Researcher: The surface this minibinder covers is a patch of strands and loops, plus a neighbouring helix, on a ubiquitin family protein from Strongyloidea.

The target sequence is MPTITFRTITQLSFTMDLDPTLTVADVKKKIAEEKGDDYAVDLQKLIYNGKILDDAMTIEQVDIDPNKFVVVMLSRVSTVRDAVEFSANS

The starting binder is SEAQKRKARRYIRRAYARKLRRYKRIIRKRPNGSKEQREENRALTNAAETLMNHEIKEAIEEVDALPQ

Folding the sequences together gives this model.
Amino acid sequence: MPTITFRTITQLSFTMDLDPTLTVADVKKKIAEEKGDDYAVDLQKLIYNGKILDDAMTIEQVDIDPNKFVVVMLSRVSTVRDAVEFSANS
Amino acid sequence: SEAQKRKARRYIRRAYARKLRRYKRIIRKRPNGSKEQREENRALTNAAETLMNHEIKEAIEEVDALPQ
Repeated sequence: MPTITFRTITQLSFTMDLDPTLTVADVKKKIAEEKGDDYAVDLQKLIYNGKILDDAMTIEQVDIDPNKFVVVMLSRVSTVRDAVEFSANS
Repeated sequence: SEAQKRKARRYIRRAYARKLRRYKRIIRKRPNGSKEQREENRALTNAAETLMNHEIKEAIEEVDALPQ
């Protein structure tokens, strides 16, 4: 069972032992359970090897190098709705 | 209207540019004295750029698909 390293843009880093059949969506749920509400599933974006990982991919399909890490980014803002409201009101 | 879409696209690009600058500012505060730390910070910057570029592209496509 591979051990995967996760890093954030702050100094937070952590590891998880992940069954290769888990999906990225499953991993996001596990992260949220361990790290709390700041890491809610709908906020998480996982980036590896220049790609944003799709929720439907399995850990096996990502093929993570044990010497590398997955980046966890938090994205809170839907910019499209704000942009439409801005352009309609101006 | 096309004018409204142009304003929305400009707003989107500016909003994501601000987010990327904020991410880079945070990354710059990380330890960077070793080669390993600098390589790690570079990978984080690249990941942030990847995410912002992807979100800009998706947001603009969504605006472009809106009815006029």

Modeller: Binder helix 1 runs from the target's helix, around Ala83, toward its loop at Ile9. Binder helix 2 crosses the target's strands at Ile47, Val71 and Met73. Every structure and binding outcome here is predicted from a modelled interface, not measured.

Researcher: The first trial makes the substitutions I12V and K29Y. Binder Ile12 rests on target Thr79 and Ala83, while binder Lys29 grazes target Gln11. What happens?

Modeller: The pair comes out behind in the prediction, so the starting design remains the current lead. Valine hardly reaches either partner, and tyrosine stays marginal. Shortening position 12 probably loosens the packing, though paired substitutions leave the cause uncertain.

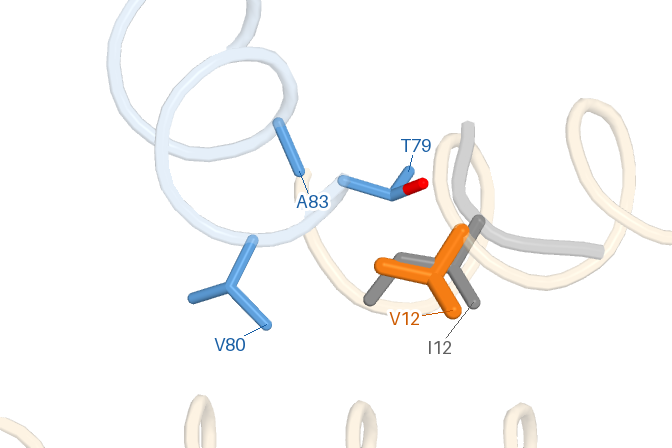
I12V beside target Thr79 and Ala83, with the old side chain gray, the new one orange and target residues blue. Throughout, dashed lines are the polar contacts of just the one model drawn; some don't hold up in repeat predictions, and the text doesn't count them.

Researcher: What about Y16F and A47Q? Binder Tyr16 hydrogen-bonds to target Thr79, and binder Ala47 sits against target Ile47 and Val71.

Modeller: They are predicted to diminish binding greatly. Both keep their neighbours, but phenylalanine lacks the hydroxyl for that bond, and glutamine puts a larger, polar group against hydrophobic side chains. Either could be costly.

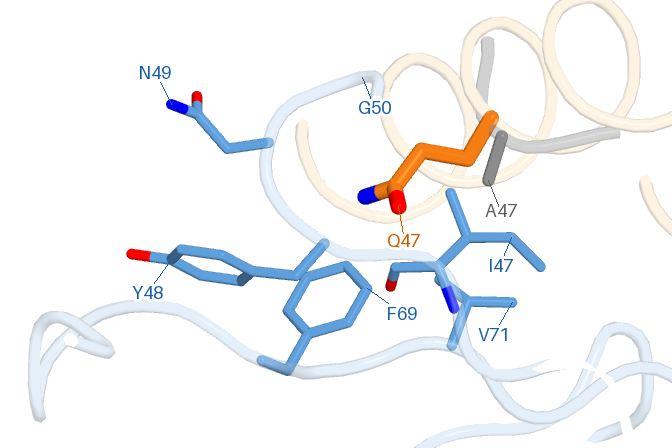
A47Q near target Ile47, Phe69 and Val71.

Researcher: Next are A15V and L66W. Binder Ala15 just brushes target Thr79, as binder Leu66, in the tail, does target Val84.

Modeller: Predicted binding is about the same. Both larger residues settle against those partners, but binder Gln4 and Ala8 lose contacts with the target's helix, perhaps offsetting the gain. As with any tie, the current lead stays.

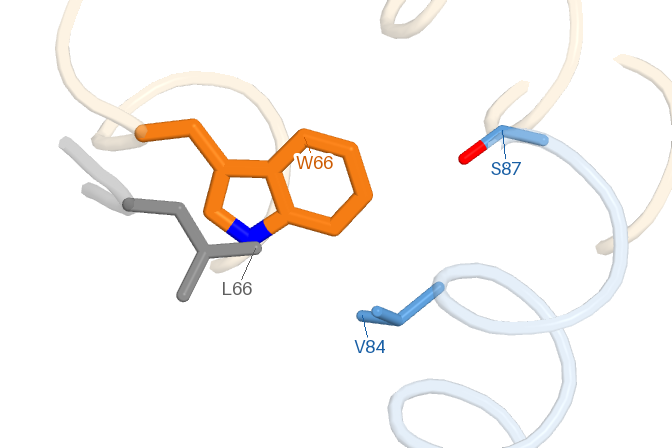
L66W beside target Val84 and Ser87.

Researcher: And K19R with K57R? Binder Lys19 skims target Ser75, while binder Lys57 has no lasting contact.

Modeller: The prediction is essentially level. Binder Arg19 only brushes target Ser75, Arg76 and Thr79, and position 57 remains unengaged. Conserving the charge at peripheral sites seems to change little.

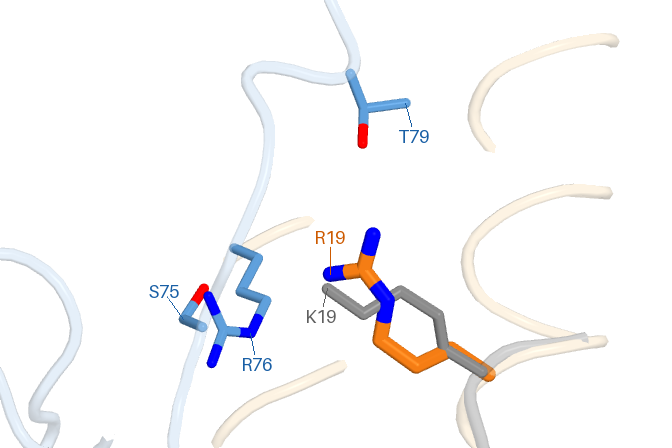
K19R near target Ser75, Arg76 and Thr79.

Researcher: Consider I26L and L51V. Binder Ile26 meets target Ile9 and Thr10, and binder Leu51 lies among target Lys45, Ile47, Ile52 and Met73.

Modeller: This design comes out behind in the prediction. Binder Leu26 loses target Thr10, and binder Pro31 leaves target Gln11. Valine keeps the same partners but may fill the space less well, despite added contacts nearby.

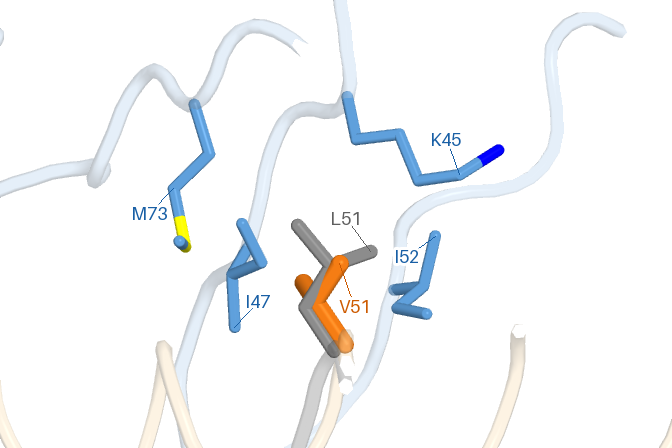
L51V among target Lys45, Ile47, Ile52 and Met73.

Researcher: How do Q4S and L44M fare? The backbone of binder Gln4 hydrogen-bonds to target Ser87, and binder Leu44 covers target Phe69 and Val71.

Modeller: They leave predicted binding roughly unchanged. Serine keeps the bond, which needs no particular side chain. Methionine additionally reaches target Arg7, Thr8 and Ile9, but binder Tyr23 slips off target Met73, so contacts may simply be traded.

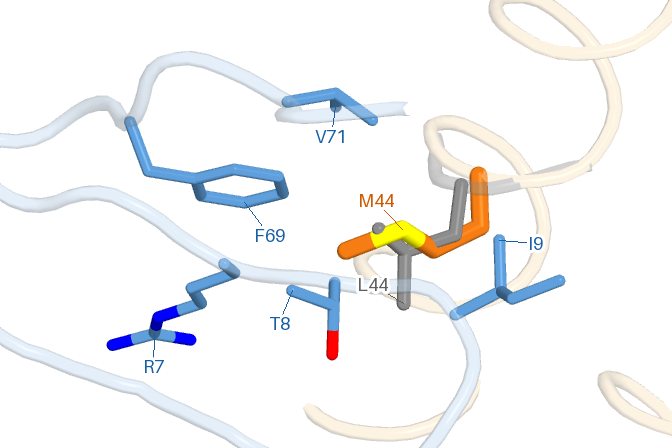
L44M with target Arg7, Thr8, Ile9, Phe69 and Val71.

Researcher: Take A8G and I27D. In binder helix 1, Ala8 touches target Ala83, and Ile27 leans on target Ile9.

Modeller: Together they come out far behind in the prediction. Glycine trades its packing for a backbone bond to target Ser87, aspartate makes no stable contact, and binder Tyr23 and Arg30 each lose a hydrogen bond. A charge probably suits target Ile9 poorly, and glycine may weaken the helix.

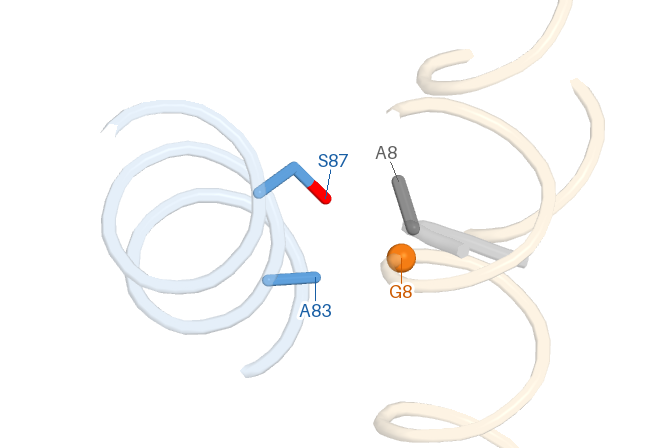
A8G beside target Ala83 and Ser87.

Researcher: Now A8R and A43T. Binder Ala8 again starts against target Ala83, and binder Ala43 against target Phe69.

Modeller: These are predicted to boost binding, and both enter the current lead. Arginine lies along target Ala83, Val84 and Ser87 and hydrogen-bonds to that serine, although binder Gln4 loses its own bond there. Threonine stays on target Phe69. Arginine's long stem and polar tip plausibly help, but its share is not isolated.

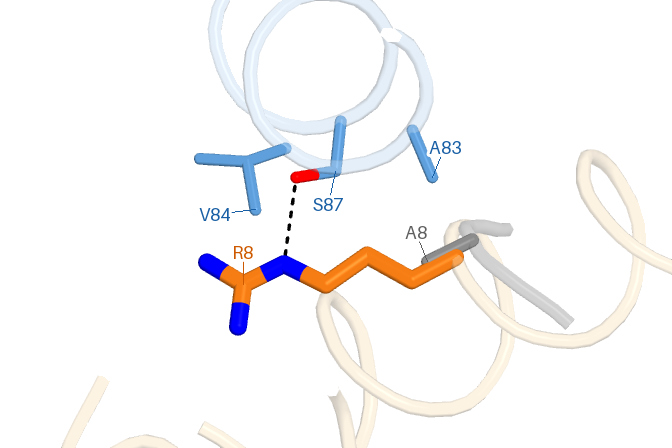
A8R alongside target Ala83, Val84 and Ser87.

Researcher: What of R30F and L66F? In the binder's loop, Arg30 hydrogen-bonds to the backbone of target Thr8. Binder Leu66 grazes target Val84.

Modeller: The prediction puts this trial far behind. Binder Phe30 touches target Thr10 and Gln11, but its ring cannot make arginine's bond, a likely cost. Binder Phe66 finds no partner, and binder Lys7 and Arg8 also lose contacts.

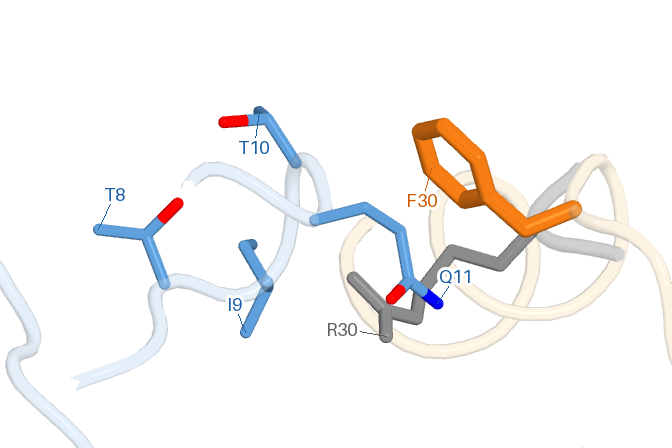
R30F by the target loop from Thr8 to Gln11.

Researcher: Next come Q4K and Y23H. Binder Gln4 now rests on target Ser87. Binder Tyr23 contacts target Ile9 and Met73 and hydrogen-bonds to the backbone of target Leu74.

Modeller: The pair comes out ahead in the prediction and joins the current lead. Both retain their packing, though histidine drops the hydrogen bond. Binder Lys19 gains a bond to target Thr79, while binder Lys7 loses one to target Ser90. These contacts do not clearly explain the gain.

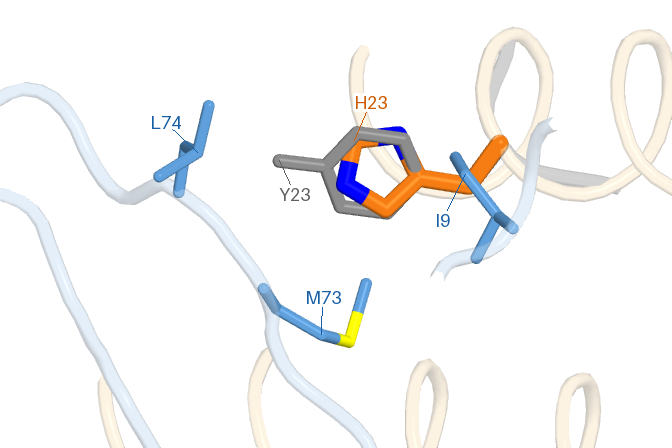
Y23H near target Ile9, Met73 and Leu74.

Researcher: And A48I with V63D? On binder helix 2, Ala48 meets target Met73, and Val63 meets target Val80.

Modeller: That combination is predicted to diminish binding. Isoleucine adds target Ile9 and aspartate stays against target Val80, but binder Arg8 and Lys19 lose hydrogen bonds. Extra bulk may disturb the fit, or the charge may sit badly against valine.

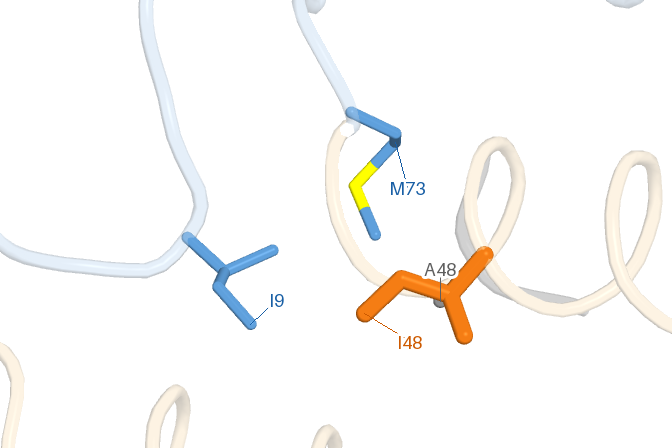
A48I beside target Ile9 and Met73.

Researcher: Suppose we take I12R and E40N. Binder Ile12 touches target Ala83, while binder Glu40 contacts target Phe69 and forms a salt bridge with target Arg7.

Modeller: The design falls far behind in the prediction, and the binder shifts position. Arginine pairs with target Asp82, but neutral asparagine loses target Arg7, and binder Arg8 comes off target Ala83 and Val84. The new salt bridge apparently cannot repay those losses.

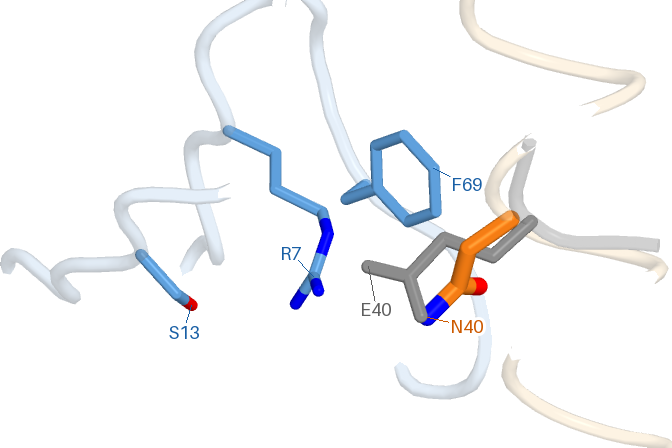
E40N near target Arg7, Ser13 and Phe69.

Researcher: How about Y11F and I12S? Binder Tyr11 lies against target Asp82, Ala83 and Phe86, sharing the alanine with binder Ile12.

Modeller: They are predicted to diminish binding sharply. The binder moves, neither new residue holds a contact, and binder Lys4 and Arg8 lose packing. Every trial replacing binder Ile12 so far fares worse, suggesting that its hydrophobic bulk helps seat helix 1.

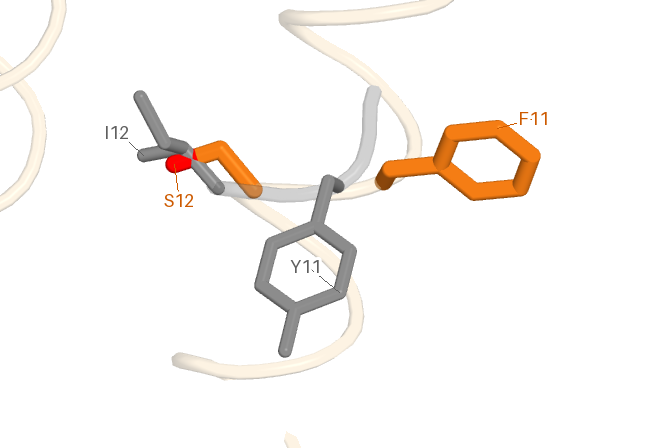
Y11F and I12S, with the old binder overlaid on the new pose and no target residue near enough to draw.

Researcher: Then P31K and E40Y. Binder Pro31 rests on target Gln11, and binder Glu40 has its salt bridge to target Arg7.

Modeller: In the prediction, these come out behind. Tyrosine touches target Arg7 and Phe69 without pairing charges, lysine has no stable partner, and binder Arg30 loses its bonds to the target backbone. The missing salt bridge and a looser loop are both plausible causes.

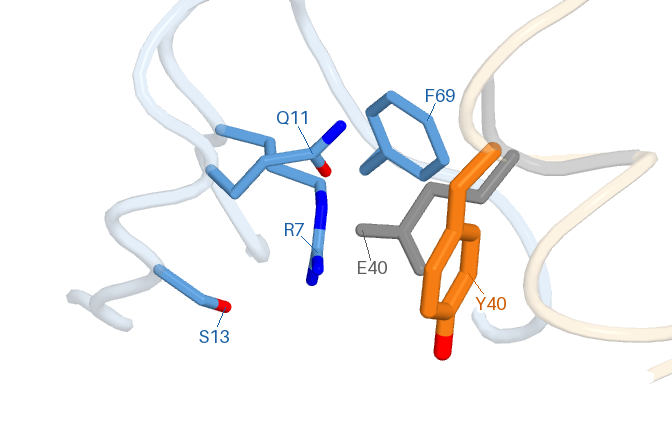
E40Y with target Arg7, Gln11 and Phe69.

Researcher: What do R14M and A15R do? Binder Arg14 has no persistent contact, and binder Ala15 skims target Thr79.

Modeller: Predicted binding hardly moves. Methionine remains unengaged. Binder Arg15 forms a salt bridge with target Asp82, but binder Lys19 loses its bond to target Thr79, possibly an even exchange.

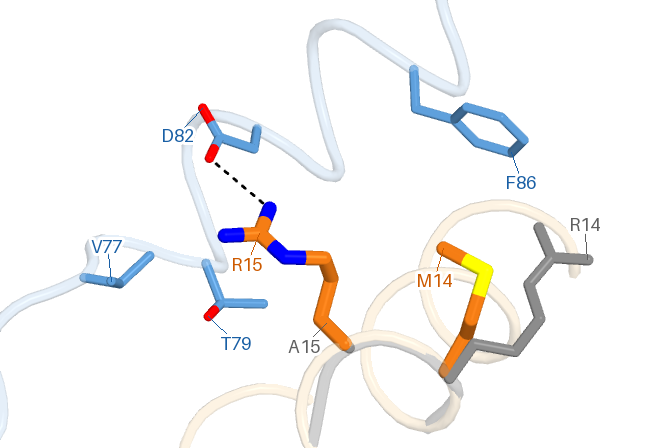
A15R and R14M, shown with target Thr79, Asp82 and Phe86.

Researcher: Consider I27A and T43F. Binder Ile27 sits on target Ile9, and binder Thr43 on target Phe69.

Modeller: This pair lands far behind in the prediction. The new ring keeps target Phe69, but alanine only grazes target Ile9 and Gln11, and binder Ile26 and Arg30 lose contacts with that loop. As with I27D, removing isoleucine may unsettle its neighbours, although T43F could contribute.

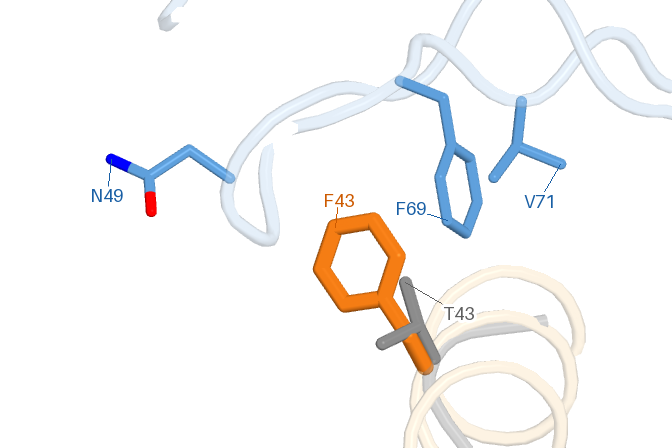
T43F near target Asn49, Phe69 and Val71.

Researcher: And E55M with E62I? Binder Glu55 hydrogen-bonds to target Ser75, and binder Glu62 lies against target Val80.

Modeller: The prediction is about even. Methionine gives up the bond, which suggests it is dispensable. Isoleucine keeps target Val80 while binder Val63 loses it, so there may be little net packing gain.

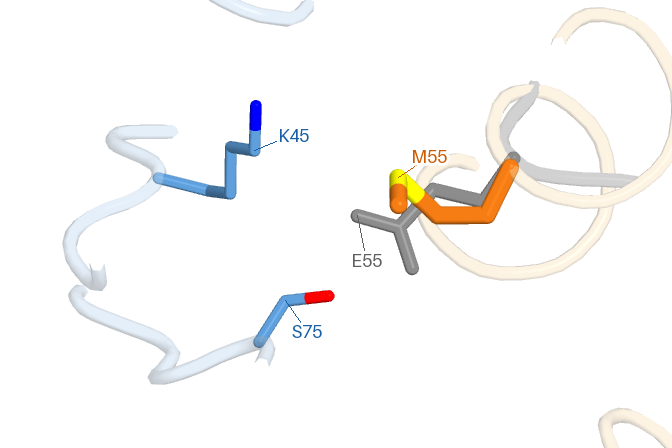
E55M beside target Lys45 and Ser75.

Researcher: Next are K19G and A48Q. Binder Lys19 hydrogen-bonds to target Thr79, and binder Ala48 touches target Met73.

Modeller: These substitutions are predicted to diminish binding. Glycine loses the bond and may destabilize the helix. Glutamine keeps target Met73, but binder His23 loses it. As with A48I, a larger residue here may crowd the interface.

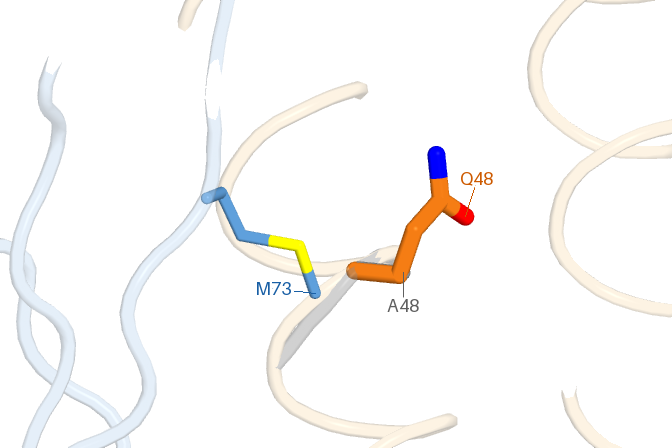
A48Q next to target Met73.

Researcher: What about K7I and Y11F? Binder Lys7 brushes target Phe86 and Ser87, and binder Tyr11 covers target Asp82, Ala83 and Phe86.

Modeller: They roughly match the current lead in the prediction. Isoleucine settles against both neighbours, while phenylalanine keeps tyrosine's partners and adds target Thr79. The hydroxyl seems unnecessary, which points toward I12S as the trouble in the earlier Y11F trial.

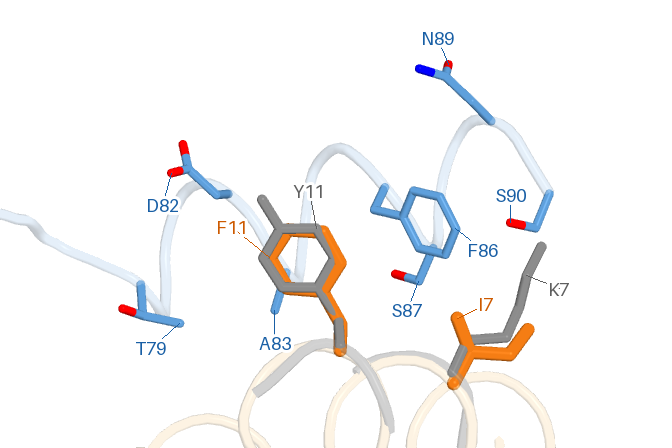
Y11F and K7I along target Thr79, Asp82, Ala83, Phe86 and Ser87.

Researcher: Which design is best overall?

Modeller: The one carrying Q4K, A8R, Y23H and A43T. It comes out far ahead of the start in the prediction, with a confidently modelled interface.

Its sequence is SEAKKRKRRRYIRRAYARKLRRHKRIIRKRPNGSKEQREENRTLTNAAETLMNHEIKEAIEEVDALPQ

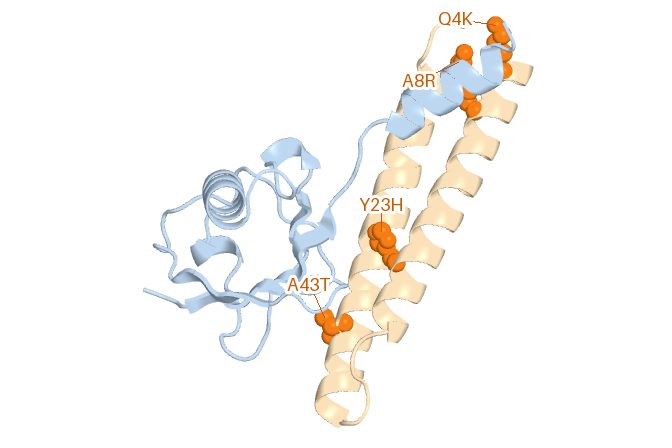
The final complex, with the target pale blue, the binder pale orange and side chains that differ from the start as orange spheres.

Researcher: So what does this target want from a binder?

Modeller: Since the substitutions come in pairs, each preference is an inference. Against the target's helix, the predictions favor a binder with arginine at 8, an aromatic ring at 11, isoleucine at 12 and tyrosine at 16, with lysines at 4 and 19. Around target Ile9, they favor binder His23, hydrophobic Ile26 and Ile27, and Arg30 donating hydrogen bonds to the target backbone. Across the strands, they favor binder Glu40 opposite target Arg7, a modest threonine at 43, leucine or methionine at 44, small residues at 47 and 48, and leucine at 51.

They disfavor shrinking or charging binder positions 12 and 27, enlarging 47 or 48, putting glycine in helix 1, and removing the polar interactions at 30 and 40. Extra contacts at the rim bring little predicted benefit when others are lost in exchange.